Substitutions in a nanobody directed at a HicB family antitoxin

The target is a HicB family antitoxin from a bacterial type II toxin-antitoxin system. Its site combines strands, an acidic loop and a neighbouring helical surface. All structures and binding effects described here are computed, and none is measured.

Target sequence, possibly a single domain: MKFVITLERDEDGIWIAECPSIPGCISQGATKDEAVASIHEAILGCLEVRAEQGMPLTVETRLVEVAVA

Starting nanobody sequence: QVQLVESGGGLVQAGGSLRLSCAASGLTFRSYISGWFRQAPGKEREFVAAIIGGRRTYYADSVKGRFTISRDNSKNTQYLQMNSLKPEDTAVYYCAALRHGDYYSPGGYDYWGQGTQVTVSS

Folding the sequences together gives this model.
Amino acid sequence: MKFVITLERDEDGIWIAECPSIPGCISQGATKDEAVASIHEAILGCLEVRAEQGMPLTVETRLVEVAVA
Amino acid sequence: QVQLVESGGGLVQAGGSLRLSCAASGLTFRSYISGWFRQAPGKEREFVAAIIGGRRTYYADSVKGRFTISRDNSKNTQYLQMNSLKPEDTAVYYCAALRHGDYYSPGGYDYWGQGTQVTVSS
């Protein structure tokens, strides 16, 4: 399966990764690459828990086009 | 070895405030998602709040606006400021730490404290 992740550096220089299609799935790293490696493991763990609980593995996500100035 | 030690619980009247603390040893909160969960008698352990990175916070809907999670990385300690307390906030409160994953699911957390009792009387 393929997942879109978001990456953001906070004001203290810590990289935060989230997986929007798996609510609550989050990780961090001191570098961008560390955060990406960590979210990979986080996704696997989150999917296992959701499957064990009989939940849908993911929630729906969509692309929305907006005009910006 | 990893230890999480909660303190600050007690008896308080409705509308009052308490501040919980959790000191960590054997891990560094700065490198973890850390959170607070609570469990009332006969109920499942439920998510209260979590903090990741420097200042990114998440709250259960039932406590949003009343509780504030914070962290002092220099003391390796997290806090839960609980304001406007209600009888339904009565529970054992647990400090927890998670390397990565689902911050609001208790089953995924790696380390837990022993809990501290909070009792809110009407």

Numbering runs sequentially along each chain and follows no antibody scheme. In the starting model, the binder's CDR2 loop rests Ile52 on target Ile16, Ile26, Ser27 and Gln28 and pairs two arginines with acidic residues. CDR1 meets target Ile26 and Gln28, while CDR3 forms backbone hydrogen bonds with target Gly24 and Ile26. Each variant is compared with the working design, the best so far, and all substitutions are in the binder.

Changing glycine 101 to glutamate and aspartate 102 to asparagine is predicted to make the binder less sticky toward the target. Binder Gly101 originally bonds backbone to backbone with target Ile26, while Asp102 only grazes the site. The variant has no reliable pose, and neither substitution can be blamed alone.

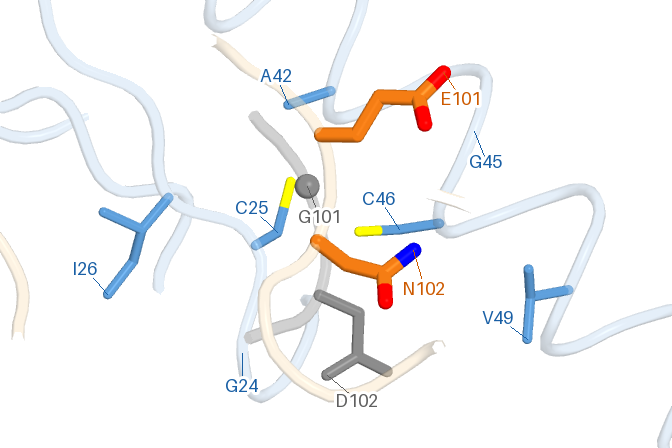
Glycine 101 to glutamate and aspartate 102 to asparagine near target Gly24, Ile26 and Cys46, with old side chains gray, new ones orange and target residues blue. Throughout, dashed lines are the polar contacts of just the one model drawn; the text follows the consensus of the predictions, so the two can differ.

Glycine 54 to proline weakens predicted binding. The glycine backbone forms a hydrogen bond with target Asp10. Proline lacks an amide hydrogen and restricts the backbone, either of which could matter, but the variant cannot be placed with confidence.

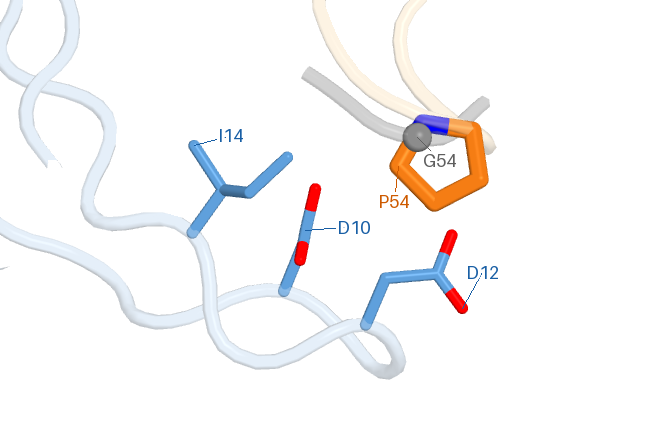
Glycine 54 to proline, laid onto the earlier design's pose, beside target Asp10, Asp12 and Ile14.

After aspartate 102 to glutamate, modelled binding is far better than that of the working design. Where aspartate hardly reaches the surface, glutamate lies against target Ile22, Gly24, Cys25 and Cys46 and forms a salt bridge with Arg50. The extra methylene probably lets the same charge reach its partner. This variant becomes the working design.

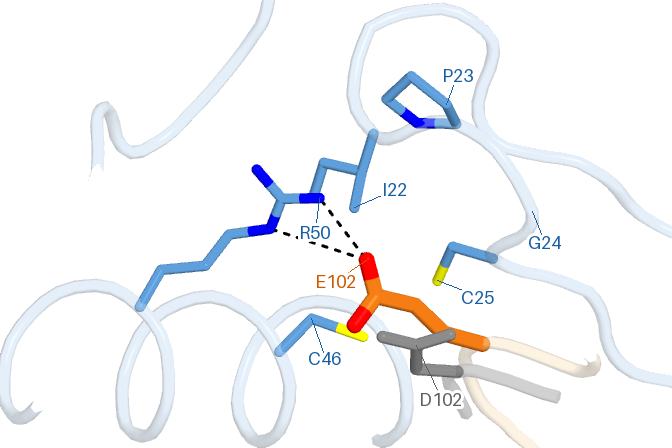
Aspartate 102 to glutamate among target Ile22, Gly24, Cys25, Cys46 and Arg50.

Set against this working design, glycine 54 to asparagine is computed to bind worse. A hydrogen bond to target Asp12 replaces the backbone bond to Asp10. Binder Gly53 also loses its bond to target Gln28, and binder Arg55 its salt bridge to target Asp12. Together with the proline result, this suggests that the loop depends on glycine's flexibility.

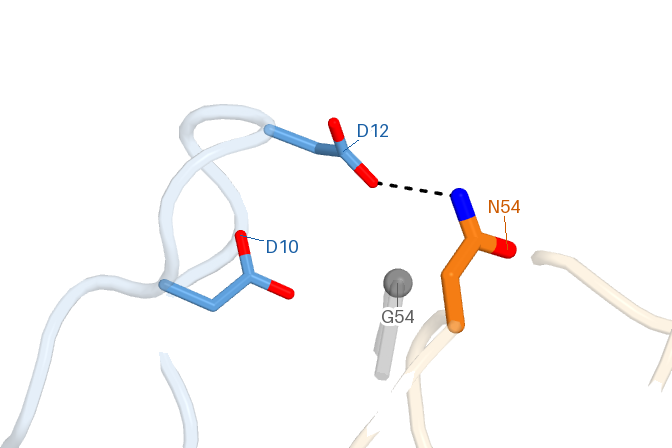
Glycine 54 to asparagine beside target Asp10 and Asp12.

With histidine 100 changed to isoleucine, predicted binding falls sharply. The histidine sits against target Ser27, Glu41 and Ala42 and hydrogen bonds to Ser38. A branched, nonpolar side chain cannot supply that bond and may fit poorly, although no dependable pose is available to confirm this.

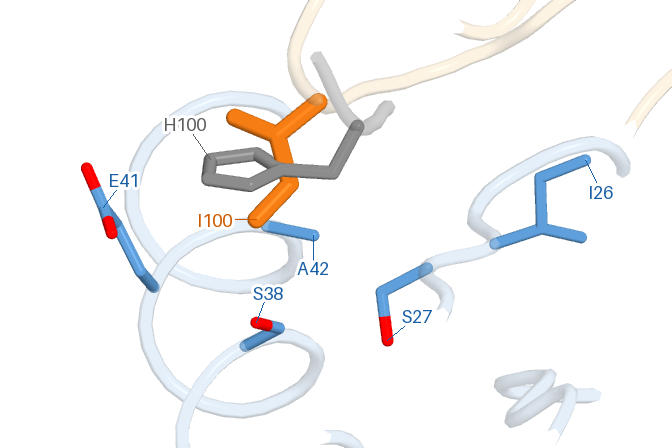
Histidine 100 to isoleucine near target Ser27, Ser38, Glu41 and Ala42.

Isoleucine 33 to methionine with tyrosine 104 to leucine renders the binder less sticky in the model. Methionine extends the contact with target Ile26 to Ser27 and Gln28. Leucine, however, gives up tyrosine's packing on target Pro23 and Gly24 and its hydrogen bond to the Pro23 backbone. The salt bridge from binder Glu102 to target Arg50 also disappears. The CDR3 losses may outweigh the gain, but the two effects are not separated.

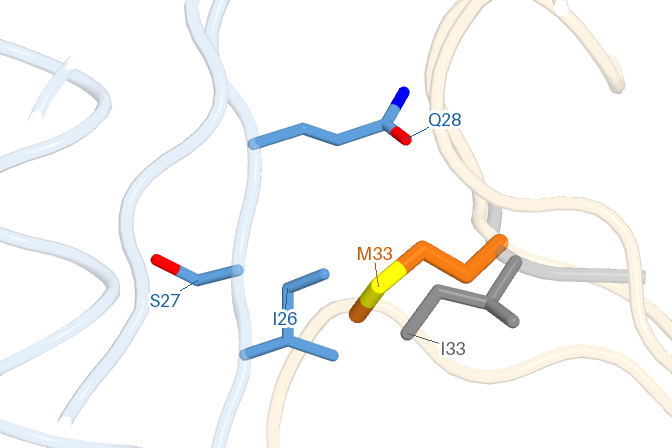
Isoleucine 33 to methionine beside target Ile26, Ser27 and Gln28.

Tyrosine 58 to lysine has essentially no effect on predicted binding. Tyrosine hydrogen bonds to target Glu18 and touches Ile26, whereas lysine holds no lasting contact. Binder Ile52 loses some packing, while binder Arg30 gains a bond to the backbone of target Asp12, which may compensate. The working design keeps its tyrosine.

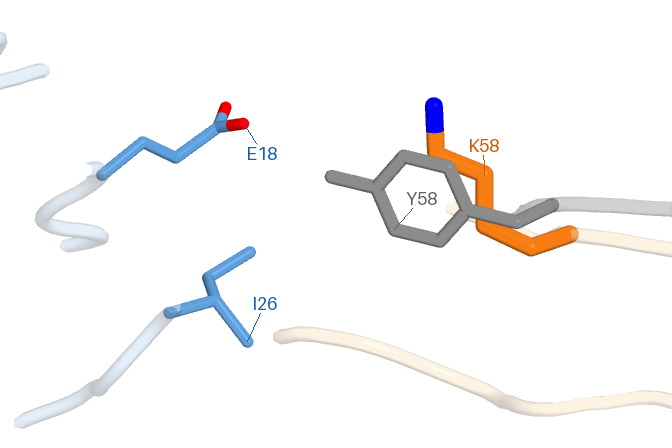
Tyrosine 58 to lysine near target Glu18 and Ile26.

Predicted binding after glycine 53 to tyrosine is far worse than that of the working design. The backbone bond to target Gln28 gives way to ring contacts with Ile16, Ile26, Ser27 and Gln28. Binder Ile52 already occupies this patch and now loses target Ile16 and Ser27, while binder Arg30 loses its bond to target Gln28. The ring appears to crowd out existing interactions.

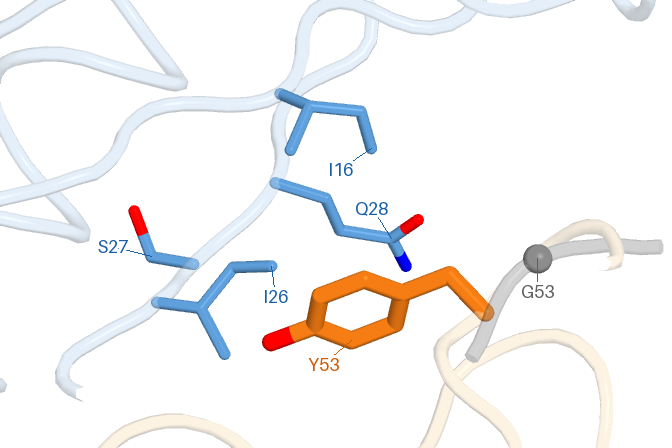
Glycine 53 to tyrosine, with the old binder laid onto the new pose, against target Ile16, Ile26, Ser27 and Gln28.

Relative to the working design, arginine 56 to proline is computed to bind far worse. Arginine forms salt bridges with target Glu8 and Glu18 and leans on Ile16. Proline keeps none of these, and binder Arg55 loses its bridge to target Asp12, suggesting that the disturbance spreads along the loop.

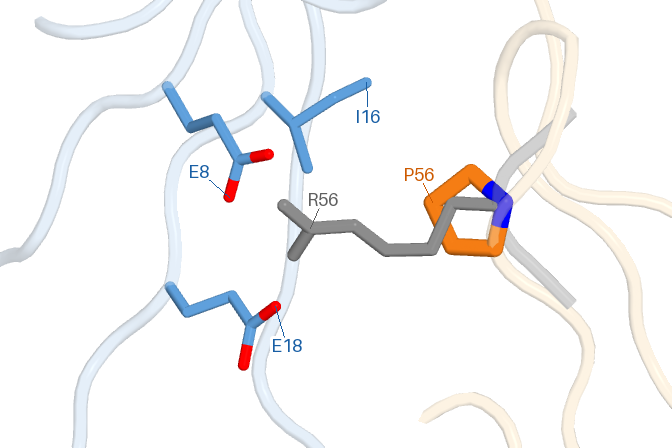
Arginine 56 to proline near target Glu8, Ile16 and Glu18.

With arginine 56 changed to leucine, predicted binding falls. Leucine retains the contact with target Ile16 but cannot pair with either glutamate. The loss is smaller than with proline, consistent with packing and an ordinary backbone preserving part of arginine's contribution, and charge supplying more.

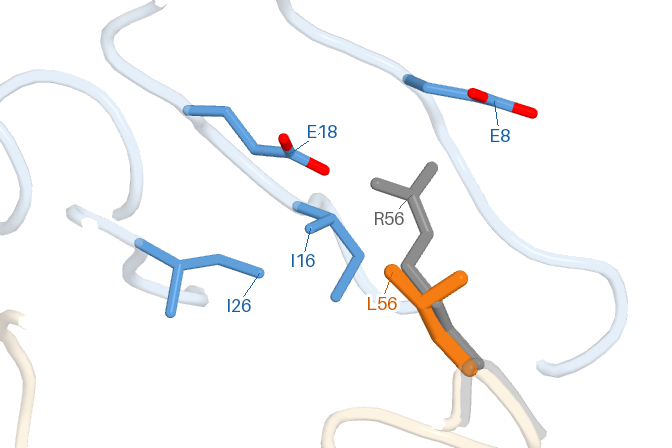
Arginine 56 to leucine among target Glu8, Ile16, Glu18 and Ile26.

Glycine 53 to asparagine with arginine 55 to lysine is expected to leave the binder less sticky. Asparagine trades the backbone bond to target Gln28 for a bond to Asp10 and contact with Ile14, while binder Gly54 loses its own bond to target Asp10. Lysine preserves the salt bridges to target Glu11 and Asp12 but not the packing on Glu11. Either substitution could account for the decline.

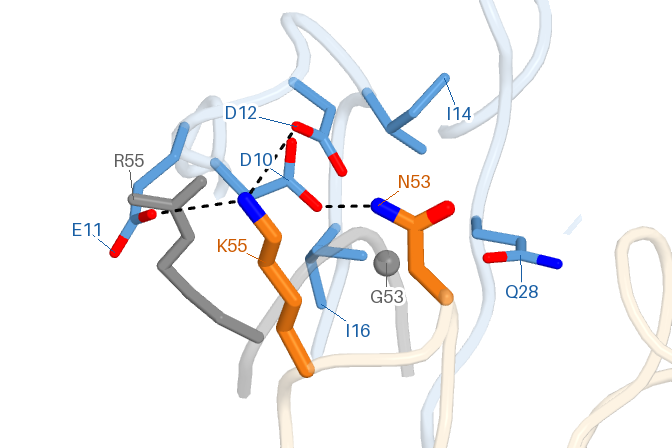
Glycine 53 to asparagine and arginine 55 to lysine near target Asp10, Glu11, Asp12, Ile14 and Gln28.

Arginine 56 to tyrosine with glycine 101 to tryptophan greatly weakens predicted binding. The pair removes the charge facing target Glu8 and Glu18 and adds bulk where the binder backbone meets target Ile26. Both are plausible causes, but the variant yields no trustworthy pose.

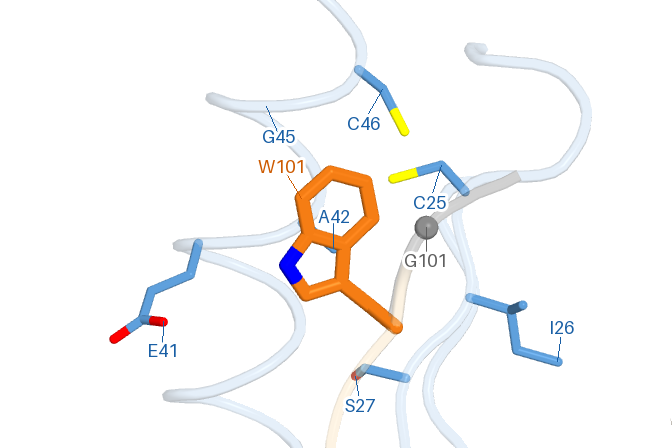
Glycine 101 to tryptophan near target Cys25, Ile26, Ala42, Gly45 and Cys46.

After tyrosine 58 to lysine and glycine 101 to leucine, modelled binding is far worse than that of the working design. Because the lysine alone is about neutral, the leucine is the likelier cause. The pose is uncertain, but all three variants replacing binder Gly101 fare worse, suggesting little room for a side chain beside its backbone bond to target Ile26.

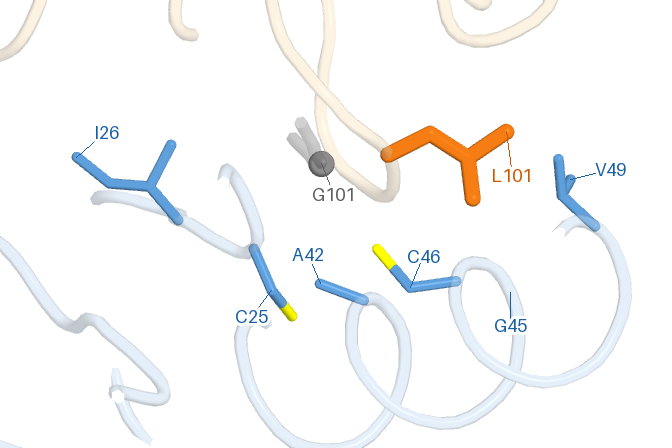
Glycine 101 to leucine near target Cys25, Ile26, Ala42, Cys46 and Val49.

Compared with the working design, isoleucine 52 to valine with glycine 53 to tyrosine is predicted to bind far worse. Valine keeps only target Ile26, while tyrosine takes over Ile16, Ser27 and Gln28. The binder's backbone bonds to target Gln28 and Asp10 are lost. Shortening the neighbouring side chain evidently does not rescue the tyrosine.

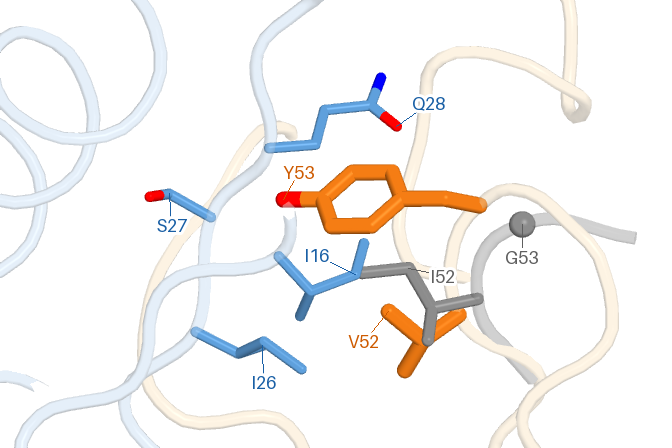
Isoleucine 52 to valine and glycine 53 to tyrosine, with the old binder laid onto the new pose, against target Ile16, Ile26, Ser27 and Gln28.

With glycine 107 changed to glutamine, predicted binding rises. This glycine has no stable target contact, and glutamine reaches Gln53 on the target helix. The gain probably comes from adding contact without displacing any. The substitution joins Glu102 in the working design.

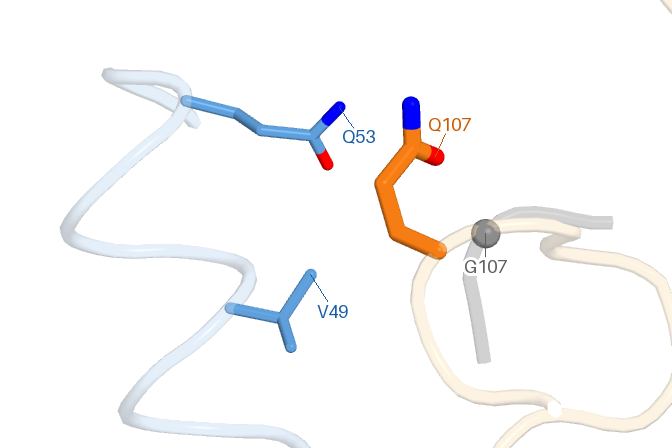
Glycine 107 to glutamine beside target Val49 and Gln53.

Serine 31 to tryptophan with serine 105 to leucine is predicted to make the binder stickier. Binder Ser31 only brushes target Gln28, whereas tryptophan covers Ile14, Gln28, Gly29 and Ala30. Leucine gives the previously unengaged position 105 a hydrophobic partner in target Met55, although binder Tyr104 loses its packing on target Pro23. The individual contributions are unknown, and both substitutions are kept.

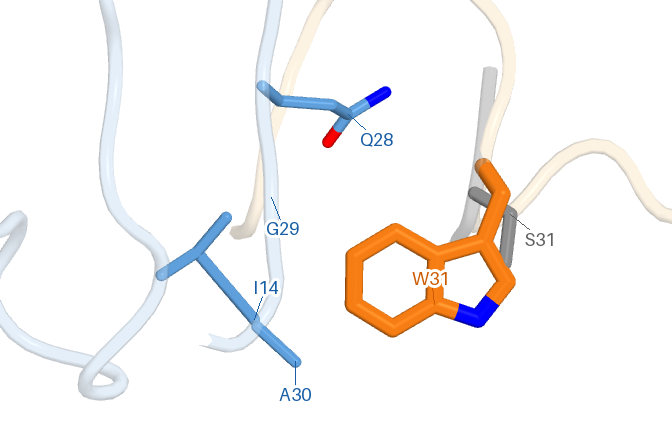
Serine 31 to tryptophan against target Ile14, Gln28, Gly29 and Ala30.

The best design overall carries Trp31, Glu102, Leu105 and Gln107. Its interface is modelled with confidence, and it is predicted to bind far better than the starting nanobody.

Final sequence: QVQLVESGGGLVQAGGSLRLSCAASGLTFRWYISGWFRQAPGKEREFVAAIIGGRRTYYADSVKGRFTISRDNSKNTQYLQMNSLKPEDTAVYYCAALRHGEYYLPQGYDYWGQGTQVTVSS

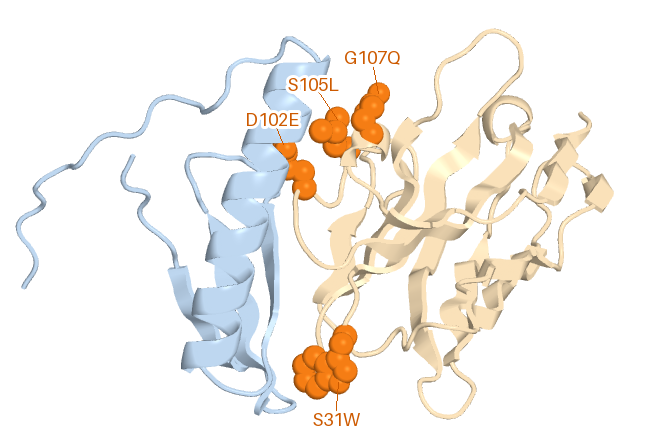
The whole final complex, with the target pale blue, the binder pale orange and side chains that differ from the start as orange spheres.

The predictions favor a binder that keeps glycine at positions 53, 54 and 101, where its backbone bonds to target Gln28, Asp10 and Ile26. Around these, binder Ile33, Ile52 and Tyr103 provide hydrophobic cover for target Ile26, and the polar ring of binder His100 fits between strand and helix. Charges should be complementary and long enough to reach: binder Arg55 to target Glu11 and Asp12, binder Arg56 to target Glu8 and Glu18, and binder Glu102 to target Arg50. Binder Tyr104, which hydrogen bonds to target Arg50 in the final model, is probably worth retaining, while position 58 tolerates lysine.

Larger side chains are favored where the binder initially makes little contact, as with glutamine at 107 and the pairing of tryptophan at 31 with leucine at 105. The predictions argue against bulk at the three bonded glycines, proline at 54 or 56, isoleucine at 100 and removal of the positive charge at 56.